A tyrosine in a loop was the most distinctive feature of this site on the bacterial small ribosomal subunit protein uS8, where much of the surrounding surface was charged.

Target sequence: MDSISDLIVRIKNASDAEKDSVTISYSKIKAAVLDVLEKEGYVKSVTKRGKKIHKSIEIGLIYDQYGPRVKGVERVSKLSKRIYSGAADLKPVKHGHGMTILTTPKGVMTDREARKQKLGGELLFKIW

Starting minibinder, 75 residues: GESREEMKARLSREIARYEAKSAALVKERRATMALRNATSSPELIAEYDARLKELFQQRVETFGLKQDAKDELDQ

The predicted pose of the binder on its target:
Amino acid sequence: MDSISDLIVRIKNASDAEKDSVTISYSKIKAAVLDVLEKEGYVKSVTKRGKKIHKSIEIGLIYDQYGPRVKGVERVSKLSKRIYSGAADLKPVKHGHGMTILTTPKGVMTDREARKQKLGGELLFKIW
Amino acid sequence: GESREEMKARLSREIARYEAKSAALVKERRATMALRNATSSPELIAEYDARLKELFQQRVETFGLKQDAKDELDQ
Repeated sequence: MDSISDLIVRIKNASDAEKDSVTISYSKIKAAVLDVLEKEGYVKSVTKRGKKIHKSIEIGLIYDQYGPRVKGVERVSKLSKRIYSGAADLKPVKHGHGMTILTTPKGVMTDREARKQKLGGELLFKIW
Repeated sequence: GESREEMKARLSREIARYEAKSAALVKERRATMALRNATSSPELIAEYDARLKELFQQRVETFGLKQDAKDELDQ
């Protein structure tokens, strides 16, 4: 399982189990993705733990009184097949109730932000 | 005062207590949701919604206290 697939599966599984948080190993791409998810309100905190080569990230999960914020995840690009899209071809997720996270020349961002900046890139995953 | 080893032991115990409380709050939330989903009585739904709100508030508070203890332990 690639690192992005592992990340989103861990978030979804921990959310379904109603865990307060989930801890993963650090990487630059995971941290960049999580910063976007925090900004967009899919996770409530992203906390680096440990030092140097033993760094990890603790991800605080969001709930309301009726259940988890994260309803679903879907991997788009895989290591065996990368999926790219131009800015004009980006489409809404779940009728606008979710988002696609992608890498662009200017960094990791949402489909909405990429469309606004007229950037295309590699589609990582969808979340809702 | 408190030695570093005593502080680490205290914080570890606090973290464990908060984790146990969070698990208990989740268990009650699930039971309360099941009762809420099983009834059409407006009065019972209102009672369950009030309890769900209270459980949610306690869960948020418990998480904050746990994270504070973890942050202190990391220092």

All structures were modelled and all binding effects predicted from those models, so nothing here was measured.

The binder's first helix lay against target Glu18, Asp20 and Tyr66. Its second ran from the target's Tyr63–Tyr66 loop, past Asp20, to the strand residues Lys44, Arg49 and Glu58.

## Mutant 1: p.Ser12Thr

Binder Ser12, in helix 1, had no steady contact with the target. When it came to p.Ser12Thr, predicted binding stayed about where it was. Threonine made no lasting contact either, which probably explained the tie, and serine was retained.

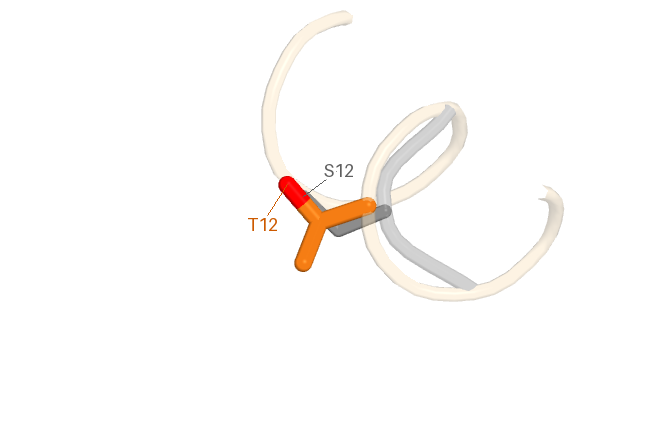
Close-up of p.Ser12Thr, old side chain gray and new orange, with no target residue (blue elsewhere) near enough to draw. Only one of the repeated predictions is pictured each time, with dashes for its possible hydrogen bonds; the text goes by what most predictions agree on, which may be fewer bonds.

## Mutant 2: p.Arg36Gly+p.Phe56Lys+p.Gln67His

Binder Arg36 rested on target Tyr66, Phe56 covered target Tyr63, Asp64 and Gln65, and Gln67 hydrogen-bonded to target Glu58. Bearing these substitutions, the binder was predicted to bind far less strongly. It could not be placed reliably. Lost packing along the loop was a plausible cause, but no single mutation could be blamed.

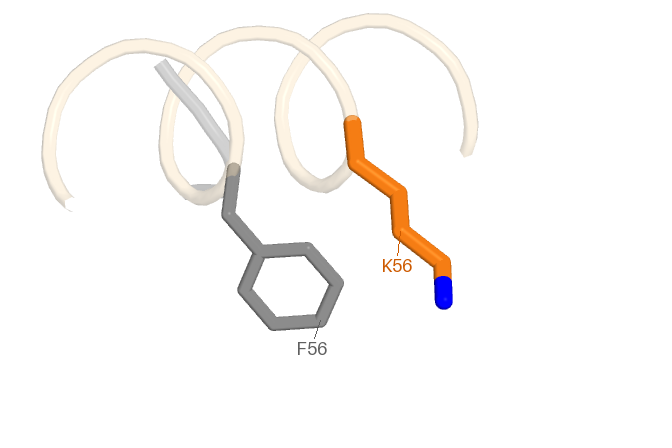
Close-up of p.Phe56Lys, the old binder overlaid on the new pose, with no target residue in drawing range.

## Mutant 3: p.Val60Asn

Binder Val60, in helix 2, had no consistent target partner. Assessed against the target, the mutant showed a gain in predicted affinity and became the incumbent. Asn60 only grazed target Lys44. A polar amide may have suited that charged neighbourhood better than valine, though so faint a contact explained little.

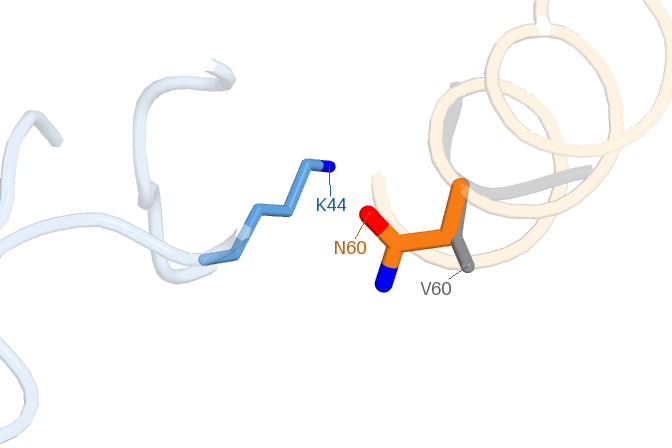
Close-up of p.Val60Asn with target Lys44.

## Mutant 4: p.Leu52Ile+p.Arg59Glu+p.Lys70Arg

Binder Leu52 lay against target Tyr66, and Lys70 paired with target Glu58. Binder Arg59 formed salt bridges with target Glu18 and Asp20, hydrogen-bonded to the Glu18 backbone and leaned on Tyr63. In predicted binding, the advantage went to the incumbent by a wide margin. No dependable pose emerged. Placing glutamate between two target acids was the likeliest fault, although it was not tested alone.

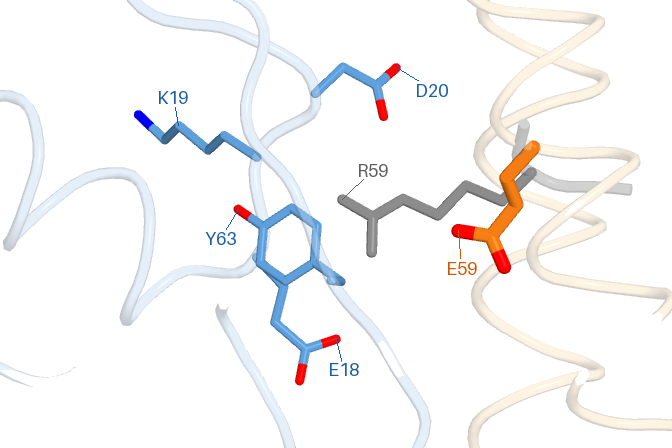
Close-up of p.Arg59Glu with target Glu18, Lys19, Asp20 and Tyr63.

## Mutant 5: p.Lys66His

Binder Lys66, in helix 2, formed a salt bridge with target Asp20. All told, the mutant was predicted to bind more weakly. His66 held no steady contact, presumably being too short and too seldom charged to replace lysine. A new hydrogen bond from binder Arg29 to the target Tyr66 backbone did not compensate.

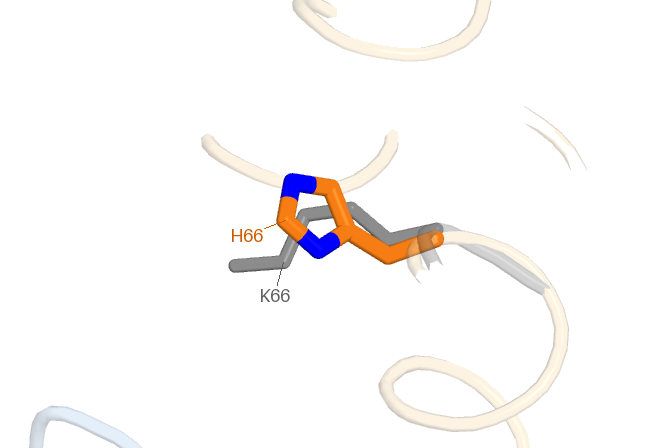
Close-up of p.Lys66His, the old binder overlaid on the new pose, with no target residue near enough to show.

## Mutant 6: p.Lys70Glu

Binder Lys70, late in helix 2, paired with target Glu58. With its charge reversed, modelled binding got worse. Glu70 found no partner, as might be expected of an acid facing another acid. Farther away, binder Ser22 lost target Asp20 and binder Arg30 lost target Glu18, while binder Arg29 gained packing against target Gly67.

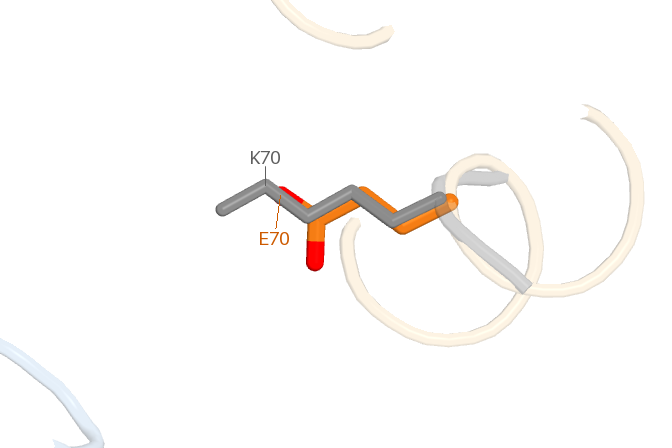
Close-up of p.Lys70Glu, the old binder overlaid on the new pose, with no target residue in drawing range.

## Mutant 7: p.Leu52Tyr

Binder Leu52, in helix 2, sat against target Tyr66. Bearing tyrosine there, the binder was expected to bind much less strongly. Tyr52 met target Gln65 instead, and binder Asp49 stopped packing against target Tyr66. Target Glu18 also lost packing from binder Arg30 and its salt bridge with binder Arg59. The larger ring probably did not fit where leucine had.

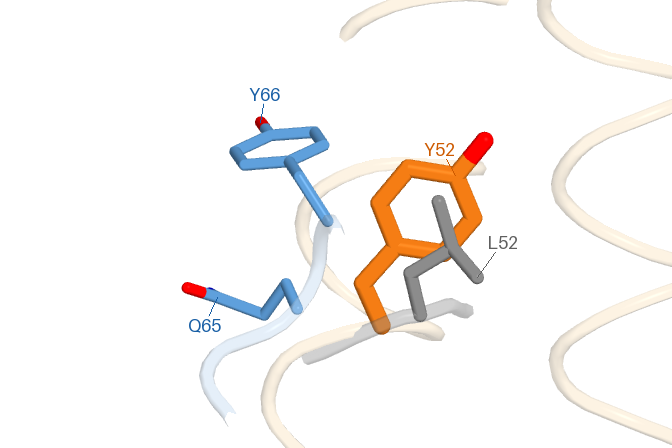
Close-up of p.Leu52Tyr with target Gln65 and Tyr66.

## Mutant 8: p.Phe56Ser

Binder Phe56, in helix 2, spanned target Tyr63, Asp64 and Gln65. The serine mutant registered a gain in computed affinity and became the incumbent. Ser56 touched only target Gln65, and binder Arg30 no longer packed against target Glu18. The contacts did not explain the gain; perhaps the phenyl ring had been too bulky for this largely polar loop.

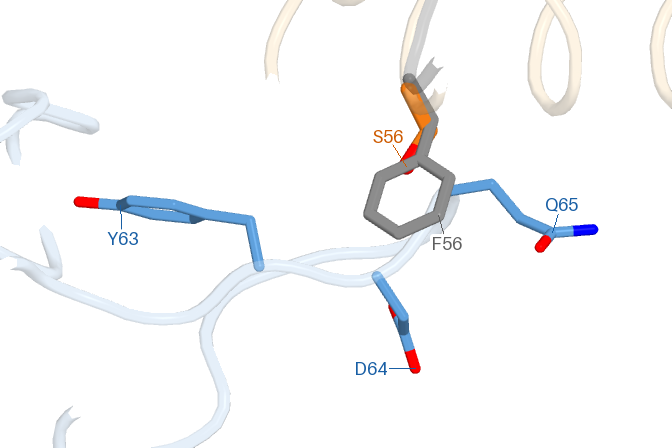
Close-up of p.Phe56Ser with target Tyr63, Asp64 and Gln65.

## Mutant 9: p.Arg29Lys+p.Met33Tyr+p.Lys53Ser

Binder Arg29 formed a salt bridge with target Glu18, Met33 rested on target Tyr66, and Lys53 brushed target Gln65. The comparison of predicted binding heavily favored the incumbent. The mutant's placement was uncertain. Shorter reach at position 29 or crowding at 33 could have contributed, but the effects were inseparable.

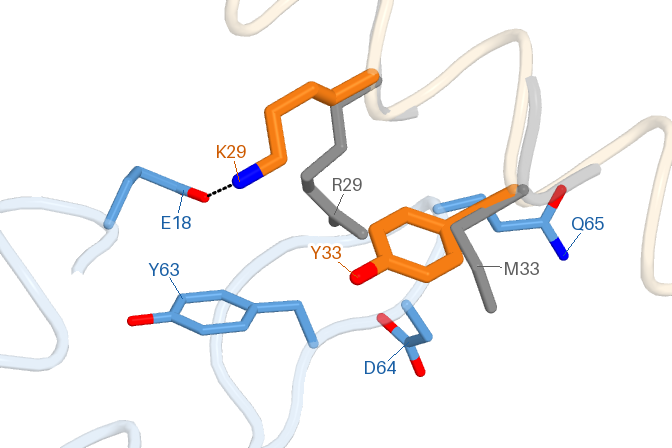
Close-up of p.Met33Tyr+p.Arg29Lys, the old binder overlaid on the new pose, with target Glu18, Tyr63, Asp64 and Gln65.

## Mutant 10: p.Arg29Tyr+p.Leu52Tyr+p.Lys53Asn

Binder Arg29 paired with target Glu18, Leu52 contacted target Gln65 and Tyr66, and Lys53 skimmed that same glutamine. All told, this mutant was modelled as binding far more weakly. Tyr29 traded the salt bridge for a hydrogen bond to the target Asp64 backbone, Tyr52 kept only target Gln65, and Asn53 remained marginal. Binder Asp49 lost its hydrogen bond to target Tyr66. Having done badly alone, p.Leu52Tyr was a likely contributor.

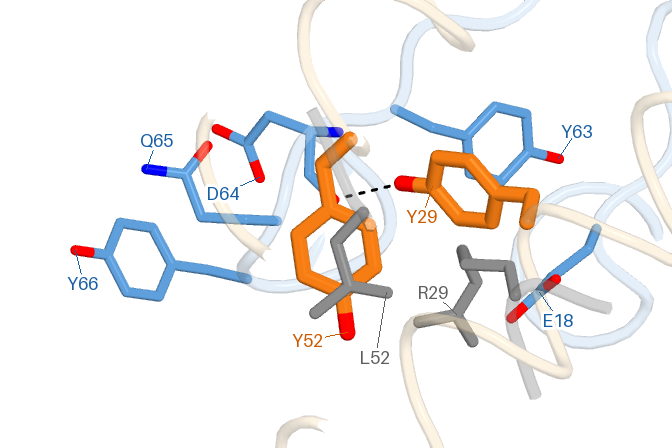
Close-up of p.Arg29Tyr+p.Leu52Tyr with target Glu18 and Tyr63 through Tyr66.

## Mutant 11: p.Arg59His

Binder Arg59, midway along helix 2, engaged the target's Glu18 backbone, Asp20 carboxylate and Tyr63. When it came to histidine here, predicted binding got much worse. No credible pose remained, suggesting that histidine could not supply arginine's combination of reach, charge and hydrogen-bond donors.

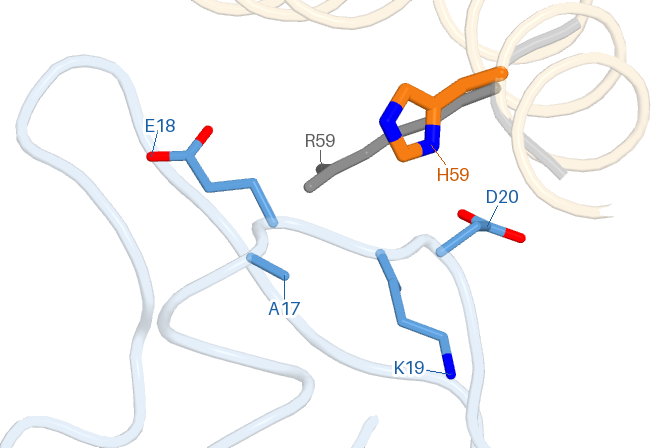
Close-up of p.Arg59His, the old binder overlaid on the new pose, with target Ala17 through Asp20.

## Mutant 12: p.Lys70Ile

Binder Lys70 lay along target Arg49 while pairing with target Glu58. Bearing isoleucine, the binder was predicted to bind far less strongly. Its pose was unresolved. Both isoleucine and the earlier glutamate removed the positive charge, pointing to the salt bridge, though the contacts did not explain isoleucine's larger penalty.

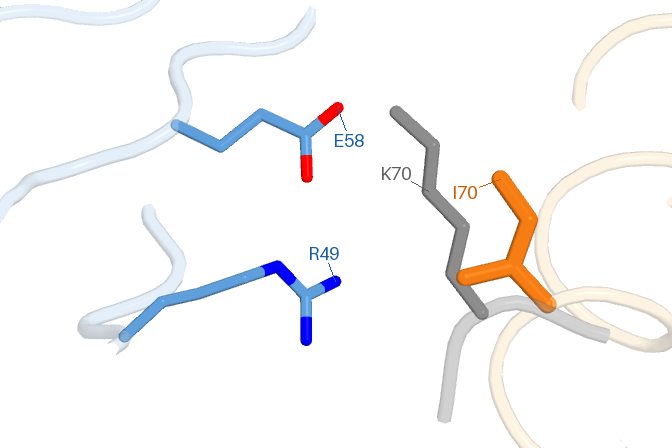
Close-up of p.Lys70Ile with target Arg49 and Glu58.

## Mutant 13: p.Arg17Gly+p.Pro42Glu+p.Ser56Leu

Binder Arg17 and Pro42 had no steady target contacts, while Ser56 touched target Gln65. Assessed against the target, the mutant gained predicted affinity, and all three mutations were carried forward. Gly17 and Glu42 remained unengaged, but Leu56 settled against target Tyr63 and Asp64. Binder Arg30 and Arg36 regained packing against target Glu18 and Tyr66 respectively, and binder Arg59 added a hydrogen bond to the target Lys19 backbone. Leucine may have filled the space without phenylalanine's bulk, but its contribution was not isolated.

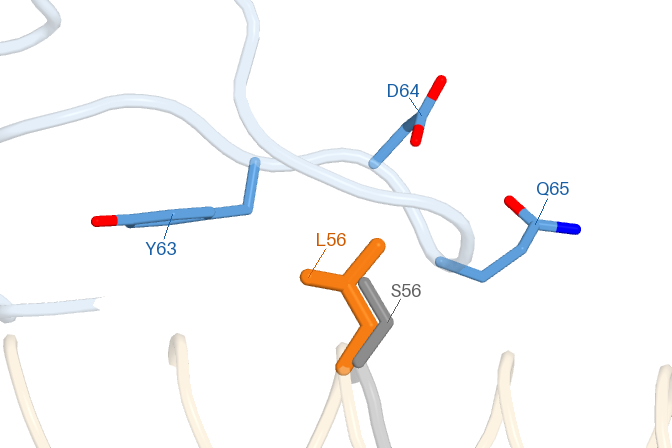
Close-up of p.Ser56Leu with target Tyr63, Asp64 and Gln65.

## Mutant 14: p.Arg29Asn

Binder Arg29, in helix 1, formed a salt bridge with target Glu18. Against this mutant, the incumbent held the advantage in predicted binding. Asn29 scarcely reached that glutamate, probably because it was short and neutral. Binder Ser22 lost its hydrogen bond to target Asp20, and target Tyr66 lost binder Arg36's packing and Asp49's hydrogen bond. Extra packing by binder Phe63 against target Ser21 and Gly60 did not offset this.

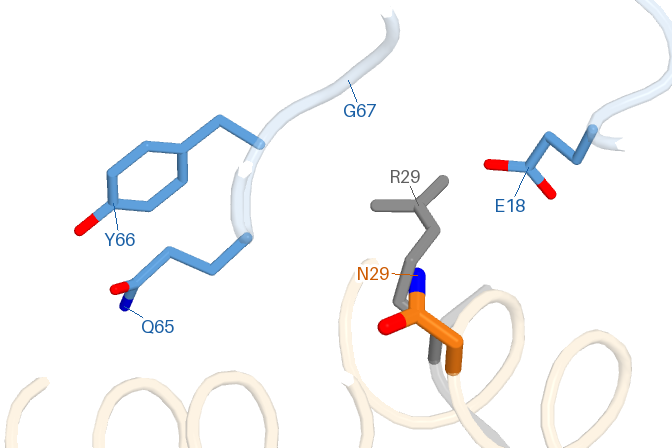
Close-up of p.Arg29Asn with target Glu18, Gln65, Tyr66 and Gly67.

## Mutant 15: p.Arg29Met+p.Leu52Arg+p.Arg59Tyr

Binder Arg29 paired with target Glu18, Leu52 touched target Gln65 and Tyr66, and Arg59 linked the target's Glu18–Asp20 loop with its Tyr63. All told, the mutant was predicted to bind far more weakly. It had no trustworthy pose. Removing two arginines from the acidic patch was a plausible cause, though the new charge at position 52 may also have mattered.

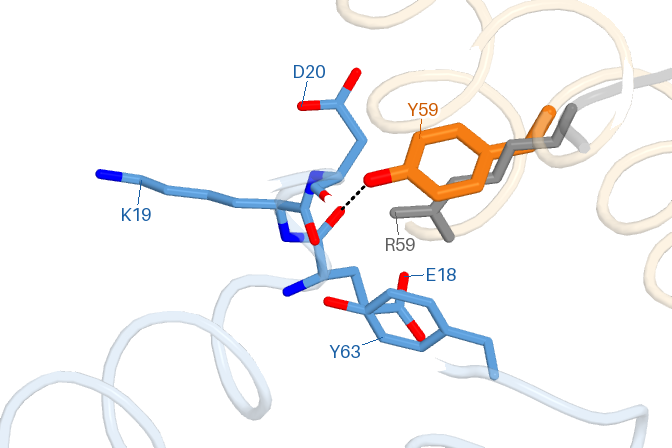
Close-up of p.Arg59Tyr with target Glu18, Lys19, Asp20 and Tyr63.

## Mutant 16: p.Arg30His+p.Asp49Ser+p.Gln67Tyr

Binder Arg30 formed a salt bridge with target Glu18, while binder Asp49 and Gln67 hydrogen-bonded to target Tyr66 and Glu58 respectively. With these mutations, computed binding got much worse. The binder adopted a different pose: His30 grazed target Gln65, Ser49 had no partner, and Tyr67 lay against target Lys94, His95 and His97. Losing several polar anchors together probably unseated it.

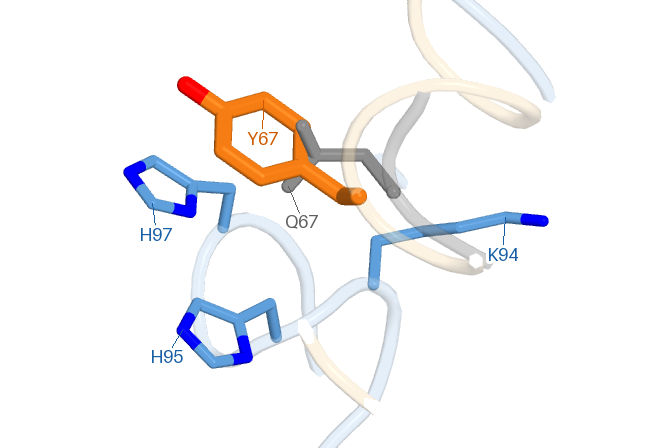
Close-up of p.Gln67Tyr, the old binder overlaid on the new pose, with target Lys94, His95 and His97.

## Mutant 17: p.Gln67His

Binder Gln67, in helix 2, hydrogen-bonded to target Glu58. Bearing histidine, the binder was predicted to bind with roughly unchanged strength, so the incumbent stayed. His67 bonded to target Thr47 instead, apparently an even exchange, alongside small contact shifts elsewhere.

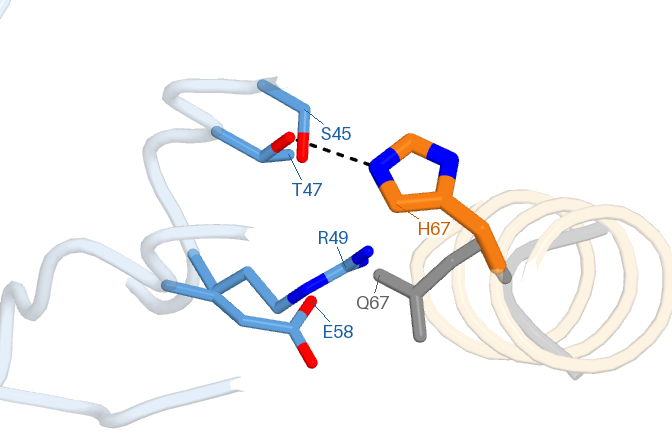
Close-up of p.Gln67His with target Ser45, Thr47, Arg49 and Glu58.

## The resulting design

The best design carried p.Arg17Gly+p.Pro42Glu+p.Phe56Leu+p.Val60Asn. It was predicted to bind far better than the start, through a confidently modelled interface.

Final sequence: GESREEMKARLSREIAGYEAKSAALVKERRATMALRNATSSEELIAEYDARLKELLQQRNETFGLKQDAKDELDQ

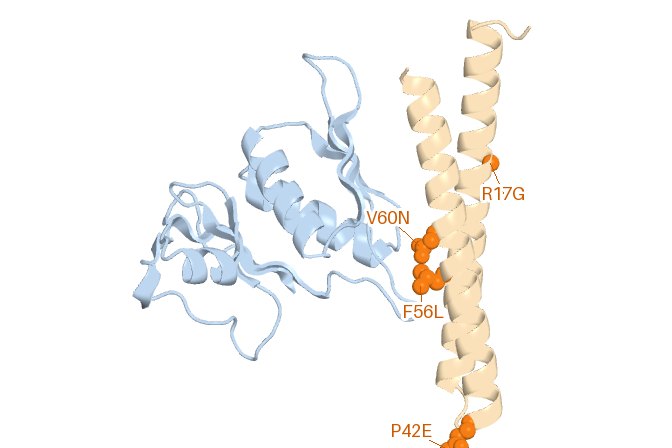
The whole final complex, target pale blue and binder pale orange, with side chains that differ from the start as orange spheres.

The predictions favored long, positively charged binder side chains facing the target's acids: Arg29 at Glu18, Arg59 and Lys66 at Asp20, and Lys70 at Glu58. Every single mutation at these positions lowered predicted affinity, most sharply p.Arg59His and p.Lys70Ile. Binder Asp71 and Asp74 complemented target Arg49 but were never varied.

Along the target's Tyr63–Tyr66 loop, the models favored moderately sized aliphatic groups, namely binder Leu52 and, less certainly, Leu56, with binder Met33, Arg36 and Asp49 also surrounding target Tyr66. They preferred asparagine to valine at binder position 60 and accepted glutamine or histidine at 67. They argued against aromatic bulk at 52 or 56, and against short, neutral or acidic replacements for the basic anchors.